The binder covers a surface made of a short strand and the loops beside it, rich in aromatic residues and prolines, on a plastocyanin-like domain-containing protein from Agaricomycetidae. All structures and changes in binding described here come from computation, not experiment.

Target sequence: MYFVQVEVGGNTSIPGGPVQFVPASISAPKGTVVTFRFSGVIAGNHTVTQSSFDKPCQLLDGGFDSGFIYVPSNITYGFPEWNLTITDDTKPIWYYCKQLVHLPHCTAAGMVGFSYRAINAPTSGSETFAAFQQAAKNSTGIPGQQEGTLKG

Starting binder sequence: MKDLKIIINQNANPKKGYETEYIISVGGKSITKKSSEDGQEETMRQAMSIHQKLVKKFGITKDSSDEEKEEMFKFFEKHIKSNSLDDLEKALD

Backbone model:
């Protein structure tokens, strides 16, 4: 059984800043539990929301969506964790943060991530993490993004 | 670690569709509330309110020792017996 942890939100002291998943690319074969730890409190509350490669920043119909994970800004430890169990690793899983507070996290900041199996990891070609992130940043408007009702 | 953790699990239920479980875990003991989509925001607020109030009431920081947390552990175990987040939150006021 594999366990992988992803920090949600980042901070101002690391490359990529306070609006990202760290790491944004993970190897998570079937049976892996991915723990998303909501430790970034600077840029508003975040989500882990499934998209497709072709429609970044938009909820995949039937896909997972954590909803906004409320973290009050004065929390310094015991950050909330959202768990995703990988039940199918035959294709990459693409995801994003749908938050609009301060700036659009997906379309402006490129707050996206993906999960893949190491044997079938995307290599060169059109469906890479870099291509997904660039497509998110090239998206117009704010499709599939919204402001949360609770602010962190 | 037997610290304070807030854990959210989203699970398919074969008979009810997706369910979300909010788990507050303190000192090896836990209380769980399941919420429908309509109740998720309030349950999330409540879980984090309980987190903040526990930390404030017992003066806990990330550097606190297990001994320093012992009174928080005892308080939590005592006040989760009713299996009610409302009761626990009220007890912290």
């Amino acid at each position: 059984m594999y366990f992988v942890q992803v920090e949600v939100g980042g901070n101002t002291s690391i490359p990529g800043g306070p609006v990202q998943f760290v790491p944004a690319s993970i190897s998570a074969p079937k049976g892996t539990v991915v723990t998303f730890r909501f430790s970034g409190v600077i840029a508003g509350n975040h989500t882990v929301t499934q998209s497709s490669f072709d429609k970044p920043c938009q909820l995949l119909d039937g896909g997972f969506d954590s909803g906004f994970i409320y973290v009050p800004s004065n929390i310094t430890y015991g950050f909330p964790e959202w768990n995703l169990t990988i039940t199918d690793d035959t294709k990459p899983i693409w995801y994003y943060c749908k938050q609009l507070v301060h700036l659009p996290h997906c379309t402006a900041a490129g707050m996206v991530g993906f999960s893949y199996r190491a044997i079938n990891a995307p290599t060169s070609g059109s469906e890479t993490f870099a291509a997904f992130q660039q497509a998110a940043k090239n998206s117009t408007g704010i499709p599939g993004q919204q402001e949360g009702t609770l602010k962190g | 670690m037997k610290d304070l953790k807030i854990i959210i699990n989203q699970n398919a239920n074969p008979k009810k569709g997706y369910e979300t479980e909010y788990i507050i875990s303190v000192g090896g003991k836990s209380i769980t509330k399941k919420s429908s989509e309509d109740g998720q925001e309030e349950t999330m607020r409540q879980a984090m309110s309980i987190h903040q109030k526990l930390v404030k009431k017992f003066g806990i920081t990330k550097d606190s020792s297990d001994e320093e947390k012992e009174e928080m552990f005892k308080f939590f175990e005592k006040h989760i017996k009713s299996n009610s987040l409302d009761d626990l939150e009220k007890a912290l006021d």

The 93-residue minibinder pairs its first strand with the target's strand and rests its first helix against the loops. Each variant is built on the current lead, initially the starting design, and compared with it. Replacements always refer to binder residues.

M44L+Q52L alters the first helix, where M44 packs against target I69, Y70 and P80, and Q52 touches target P72 and hydrogen-bonds to N74. The predicted effect is negative. L44 reaches only I69, while L52 lies against P72 and I75 without the hydrogen bond. Leucine is shorter than methionine and lacks glutamine's amide, so either replacement could be responsible.

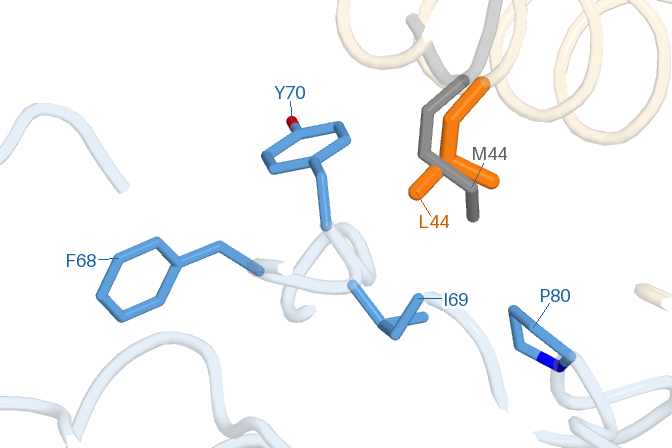
M44L beside target F68, I69, Y70 and P80, with the old side chain gray, the new one orange and target residues blue. In every panel, a dashed line is a polar contact in that particular model; the text counts only contacts that most of the models share.

I60Y+K62F puts aromatic rings at two loop positions that both rest on target Y77. This is predicted to weaken binding greatly, and the model finds no reliable binding arrangement. Two bulky rings may crowd the tyrosine, though there are no dependable contacts to confirm it.

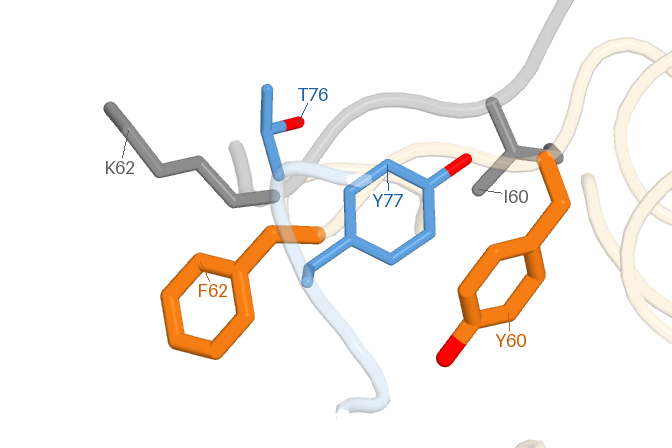
I60Y and K62F with target T76 and Y77.

In L4T+I7H+Q10K+I60T, L4 and I7 only graze the target, Q10 hydrogen-bonds to the backbone of target D65 and leans on W82, and I60 contacts target Y77. The variant is expected to be a much weaker binder. Its placement is uncertain. Three hydrophobic side chains become polar at once, which could affect the binder's fold as well as its interface.

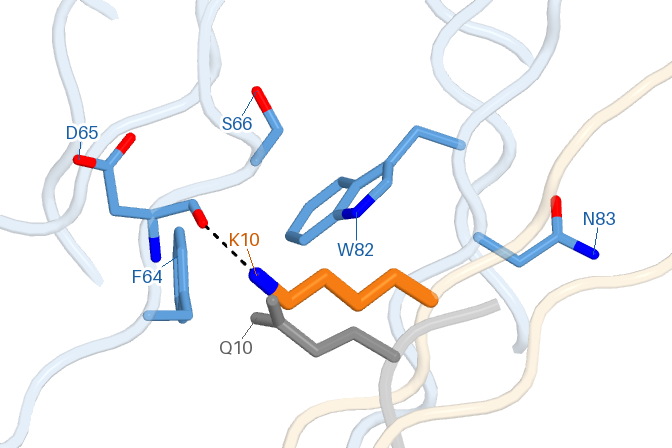
Q10K with target F64, D65, S66, W82 and N83.

D3K+I6L+Y18E+K62P replaces the peripheral D3 and Y18, along with K62, which lies on target Y77, and I6, which sits against target P80 and pairs backbones with E81. The predicted effect is strongly negative. No convincing complex emerges. Leucine favors strands less than isoleucine, and proline restricts the backbone, but neither can be singled out.

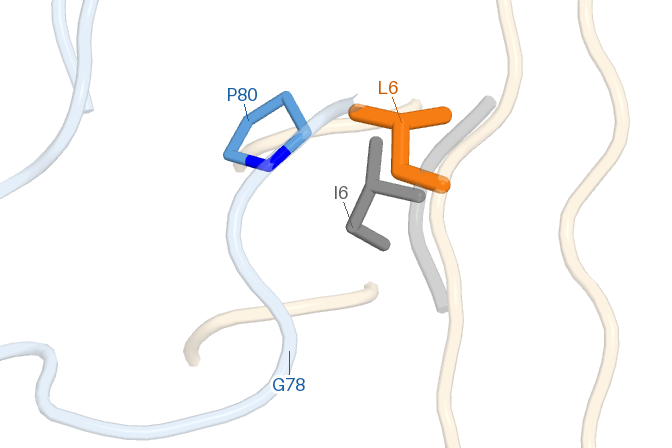
I6L next to target G78 and P80.

I7V+I8R+Q52N+K62Y involves the lightly engaged I7, the Q52 and K62 contacts with the target's loops, and I8, which pairs with the backbone of target E81 and N83 and packs against W82. It is a far poorer predicted binder. The model cannot place it with confidence. A long, charged arginine in a hydrophobic strand position is one plausible cause among the four.

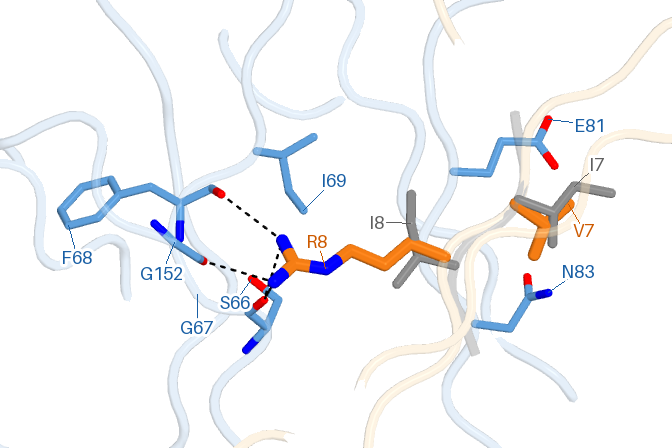
I8R and I7V with target S66, G67, F68, I69, E81, N83 and G152.

M48Q+I60V changes M48, nestled among target Y70, P72, I75 and P80, and trims I60 beside target Y77. The pair is predicted to be very harmful, leaving no trustworthy bound structure. Glutamine is close to methionine in length, but its amide probably suits these nonpolar surroundings poorly. The smaller valine may contribute too.

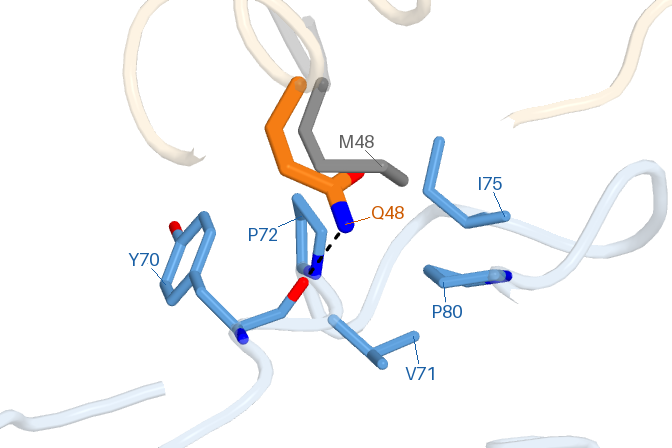
M48Q among target Y70, V71, P72, I75 and P80.

E41F+V55F replaces E41, which hydrogen-bonds to target T149, and V55, which touches target Y77. The variant is expected to be a weaker binder. F41 rests on target L150 and F55 on Y77, but the binder shifts. Its I8 trades target W82 for I69 and P80, and both I8 and N9 lose their hydrogen bonds to target N83. The rings seem to find packing at the expense of strand pairing.

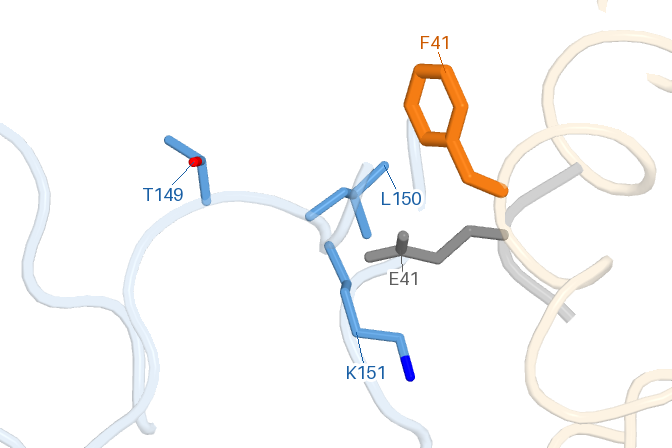
E41F near target T149, L150 and K151.

D3E+Q10E+I60L+K62L changes D3, I60 and K62, all near target Y77, together with Q10, the partner of target D65 and W82. These replacements are predicted to weaken binding sharply. The bound arrangement is unresolved. A glutamate at position 10 cannot donate a hydrogen bond as glutamine does and might be repelled by D65, though the loop changes could matter as much.

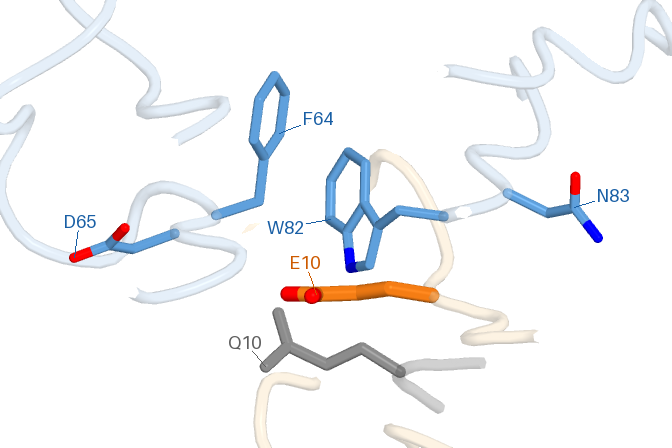
Q10E with target F64, D65, W82 and N83.

G27D+E41D pairs a loop glycine that makes no lasting target contact with a shortening of E41, the partner of target T149. The predicted effect is negative and large. D27 stays clear of the target, and D41 misses T149 and only brushes K151. Binder L4 and K69 pick up target Y77, but K62 lets go of it, and K5 loses its salt bridge to target E81. Aspartate may be too short here, or losing the glycine may strain the binder.

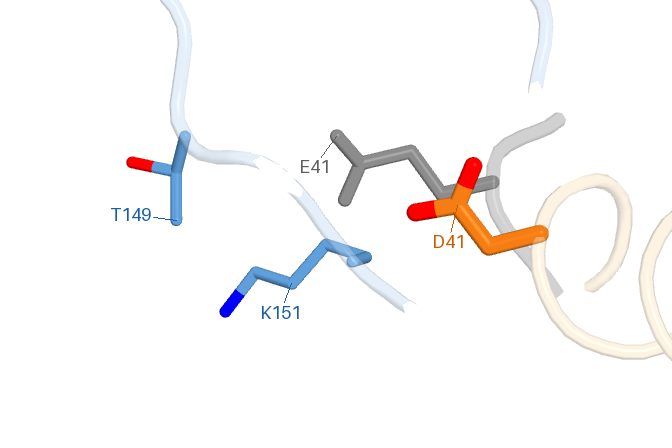
E41D with target T149 and K151.

K2L+K5R+K16N+I80V replaces K5, salt-bridged to target E81, and three residues with no persistent target contact. This is predicted to strengthen binding, and the variant becomes the current lead. R5 keeps the salt bridge, L2 grazes target Y77, and N16 and V80 remain off the interface. Y77 gains hydrogen bonds with the binder's L4 backbone and K69, while losing contact with V55. Arginine's broad charged group may suit E81, and Y77 may be better held, but no replacement is tested alone.

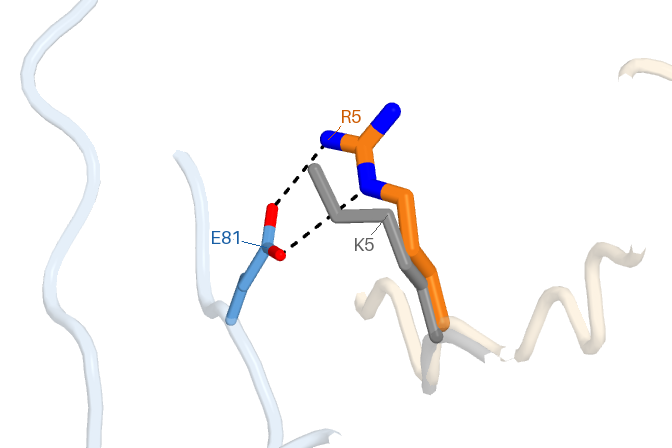
K5R facing target E81.

R5H+E41V changes the salt-bridge partner of target E81 and the glutamate that, in this lead, hydrogen-bonds to target T149 and lies against L150. The result is a much poorer predicted binder. H5 keeps a hydrogen bond to E81 but no salt bridge, and V41 has no lasting target contact. Histidine is mostly uncharged at neutral pH and valine is short and nonpolar, so the loss of both polar interactions in their original form is a likely explanation.

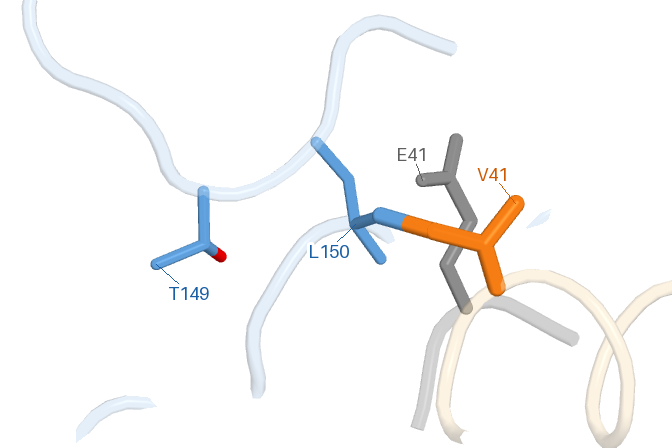
E41V beside target T149 and L150.

R5Q+I7K+D38K+M44F alters R5 at target E81, the marginal I7, the noncontacting D38, and M44 against target I69, Y70 and P80. The combination is predicted to be severely harmful. No credible docked structure results. Glutamine cannot form the salt bridge, and a rigid ring may fit poorly where flexible methionine lay.

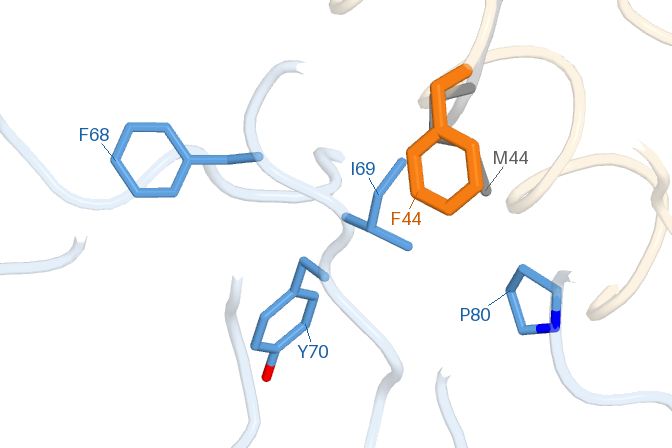
M44F with target F68, I69, Y70 and P80.

I6N+K69I swaps I6, the strand residue against target P80, and K69, which lies along target Y77 and hydrogen-bonds to it. The variant is expected to be a far weaker binder, and its position on the target is uncertain. Asparagine is polar and a poor strand former, while isoleucine has no side-chain hydrogen-bond donor, so both contacts may suffer.

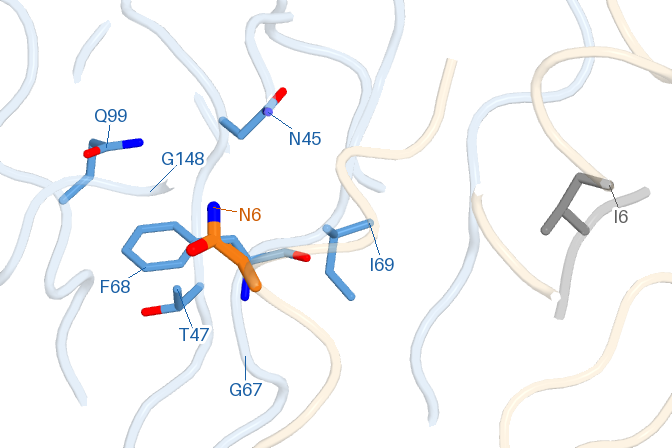
I6N, with the variant laid onto the earlier design's pose, shown with target N45, T47, G67, F68, I69, Q99 and G148.

Q10R+L85W replaces Q10, which contacts target W82 and the backbone of D65, and L85, a third-helix residue without sustained target contact. The predicted effect is positive, making this the current lead. R10 gives up the hydrogen bond but packs against target F64 as well as W82, and binder R45 now meets target Y70. Arginine's flat guanidinium group often lies well against aromatic rings, which may explain the gain. Charge alone is a doubtful explanation, since the variant containing Q10K fares badly, albeit with other changes. W85 stays off the interface but could act through the fold.

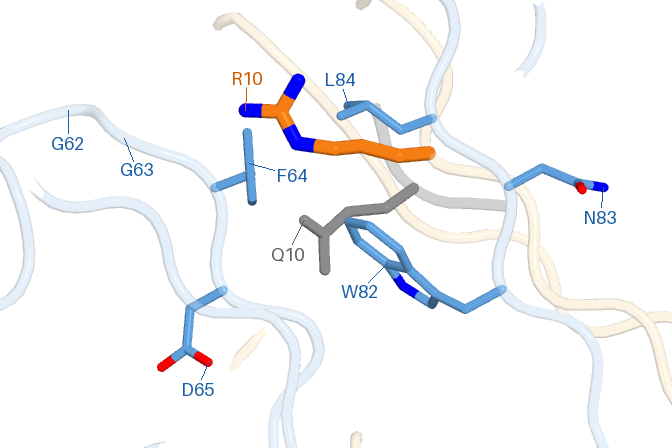
Q10R with target G62, G63, F64, D65, W82, N83 and L84.

I7R+T61W+K62L+K69L changes two lightly engaged residues, I7 and T61, and the two lysines that contact target Y77. It is predicted to weaken binding substantially. R7 and W61 still only skim the target, and neither leucine holds Y77. The binder shifts, breaking the hydrogen bonds from I8 and N9 to target N83 and moving R10 from target F64 to S66. The lysines' reach may help anchor the whole interface.

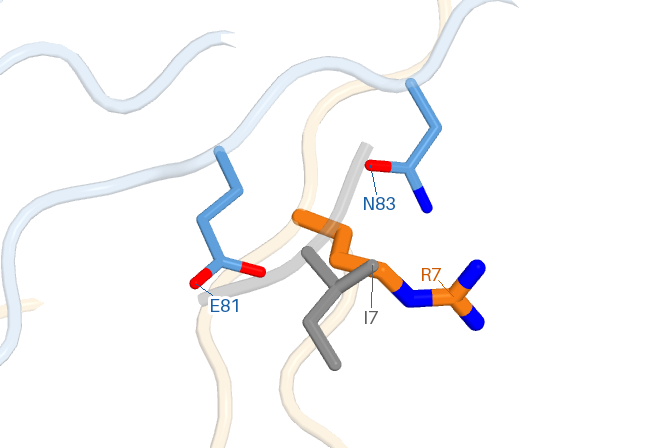
I7R beside target E81 and N83.

The best design overall is the Q10R+L85W variant, which also carries K2L+K5R+K16N+I80V. It is expected to be a much stronger binder than the starting design, and its interface is modelled with confidence.

Final binder sequence: MLDLRIIINRNANPKNGYETEYIISVGGKSITKKSSEDGQEETMRQAMSIHQKLVKKFGITKDSSDEEKEEMFKFFEKHVKSNSWDDLEKALD

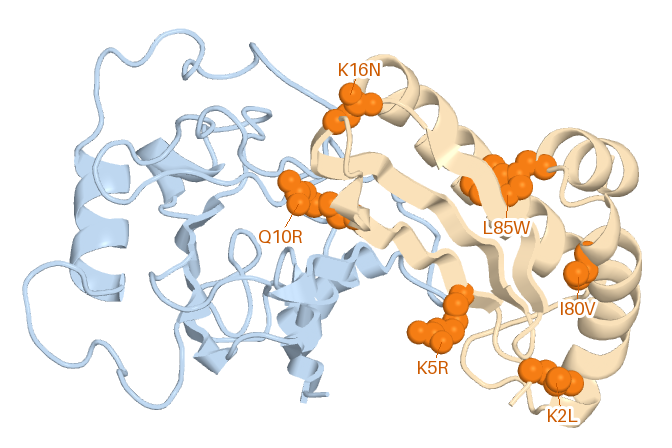
The final complex, with the target pale blue, the binder pale orange and side chains that differ from the start as orange spheres.

The predictions favor a binder strand paired with target E81 and N83, with isoleucines at positions 6 and 8 against target P80 and W82, and N9 hydrogen-bonded to N83. They favor a long positive side chain at position 5 for target E81, and arginine at 10 against target F64 and W82. On the helix, flexible methionines at 44 and 48 suit the target's nonpolar patch of I69, Y70, P72, I75 and P80, flanked by R45, H51 and Q52. Target Y77 is best served by binder L4 and I60 with lysines at 62 and 69. Glutamate is also worth keeping at 41, since every variant replacing it fares worse, although it is not among the final design's main contacts.

The predictions disfavor polar replacements at 6, 8 and 48, loss of charge at 5, added rings or shortened lysines around target Y77, and shifts that break pairing with target N83. Because every variant combines replacements, these preferences are inferences rather than isolated effects.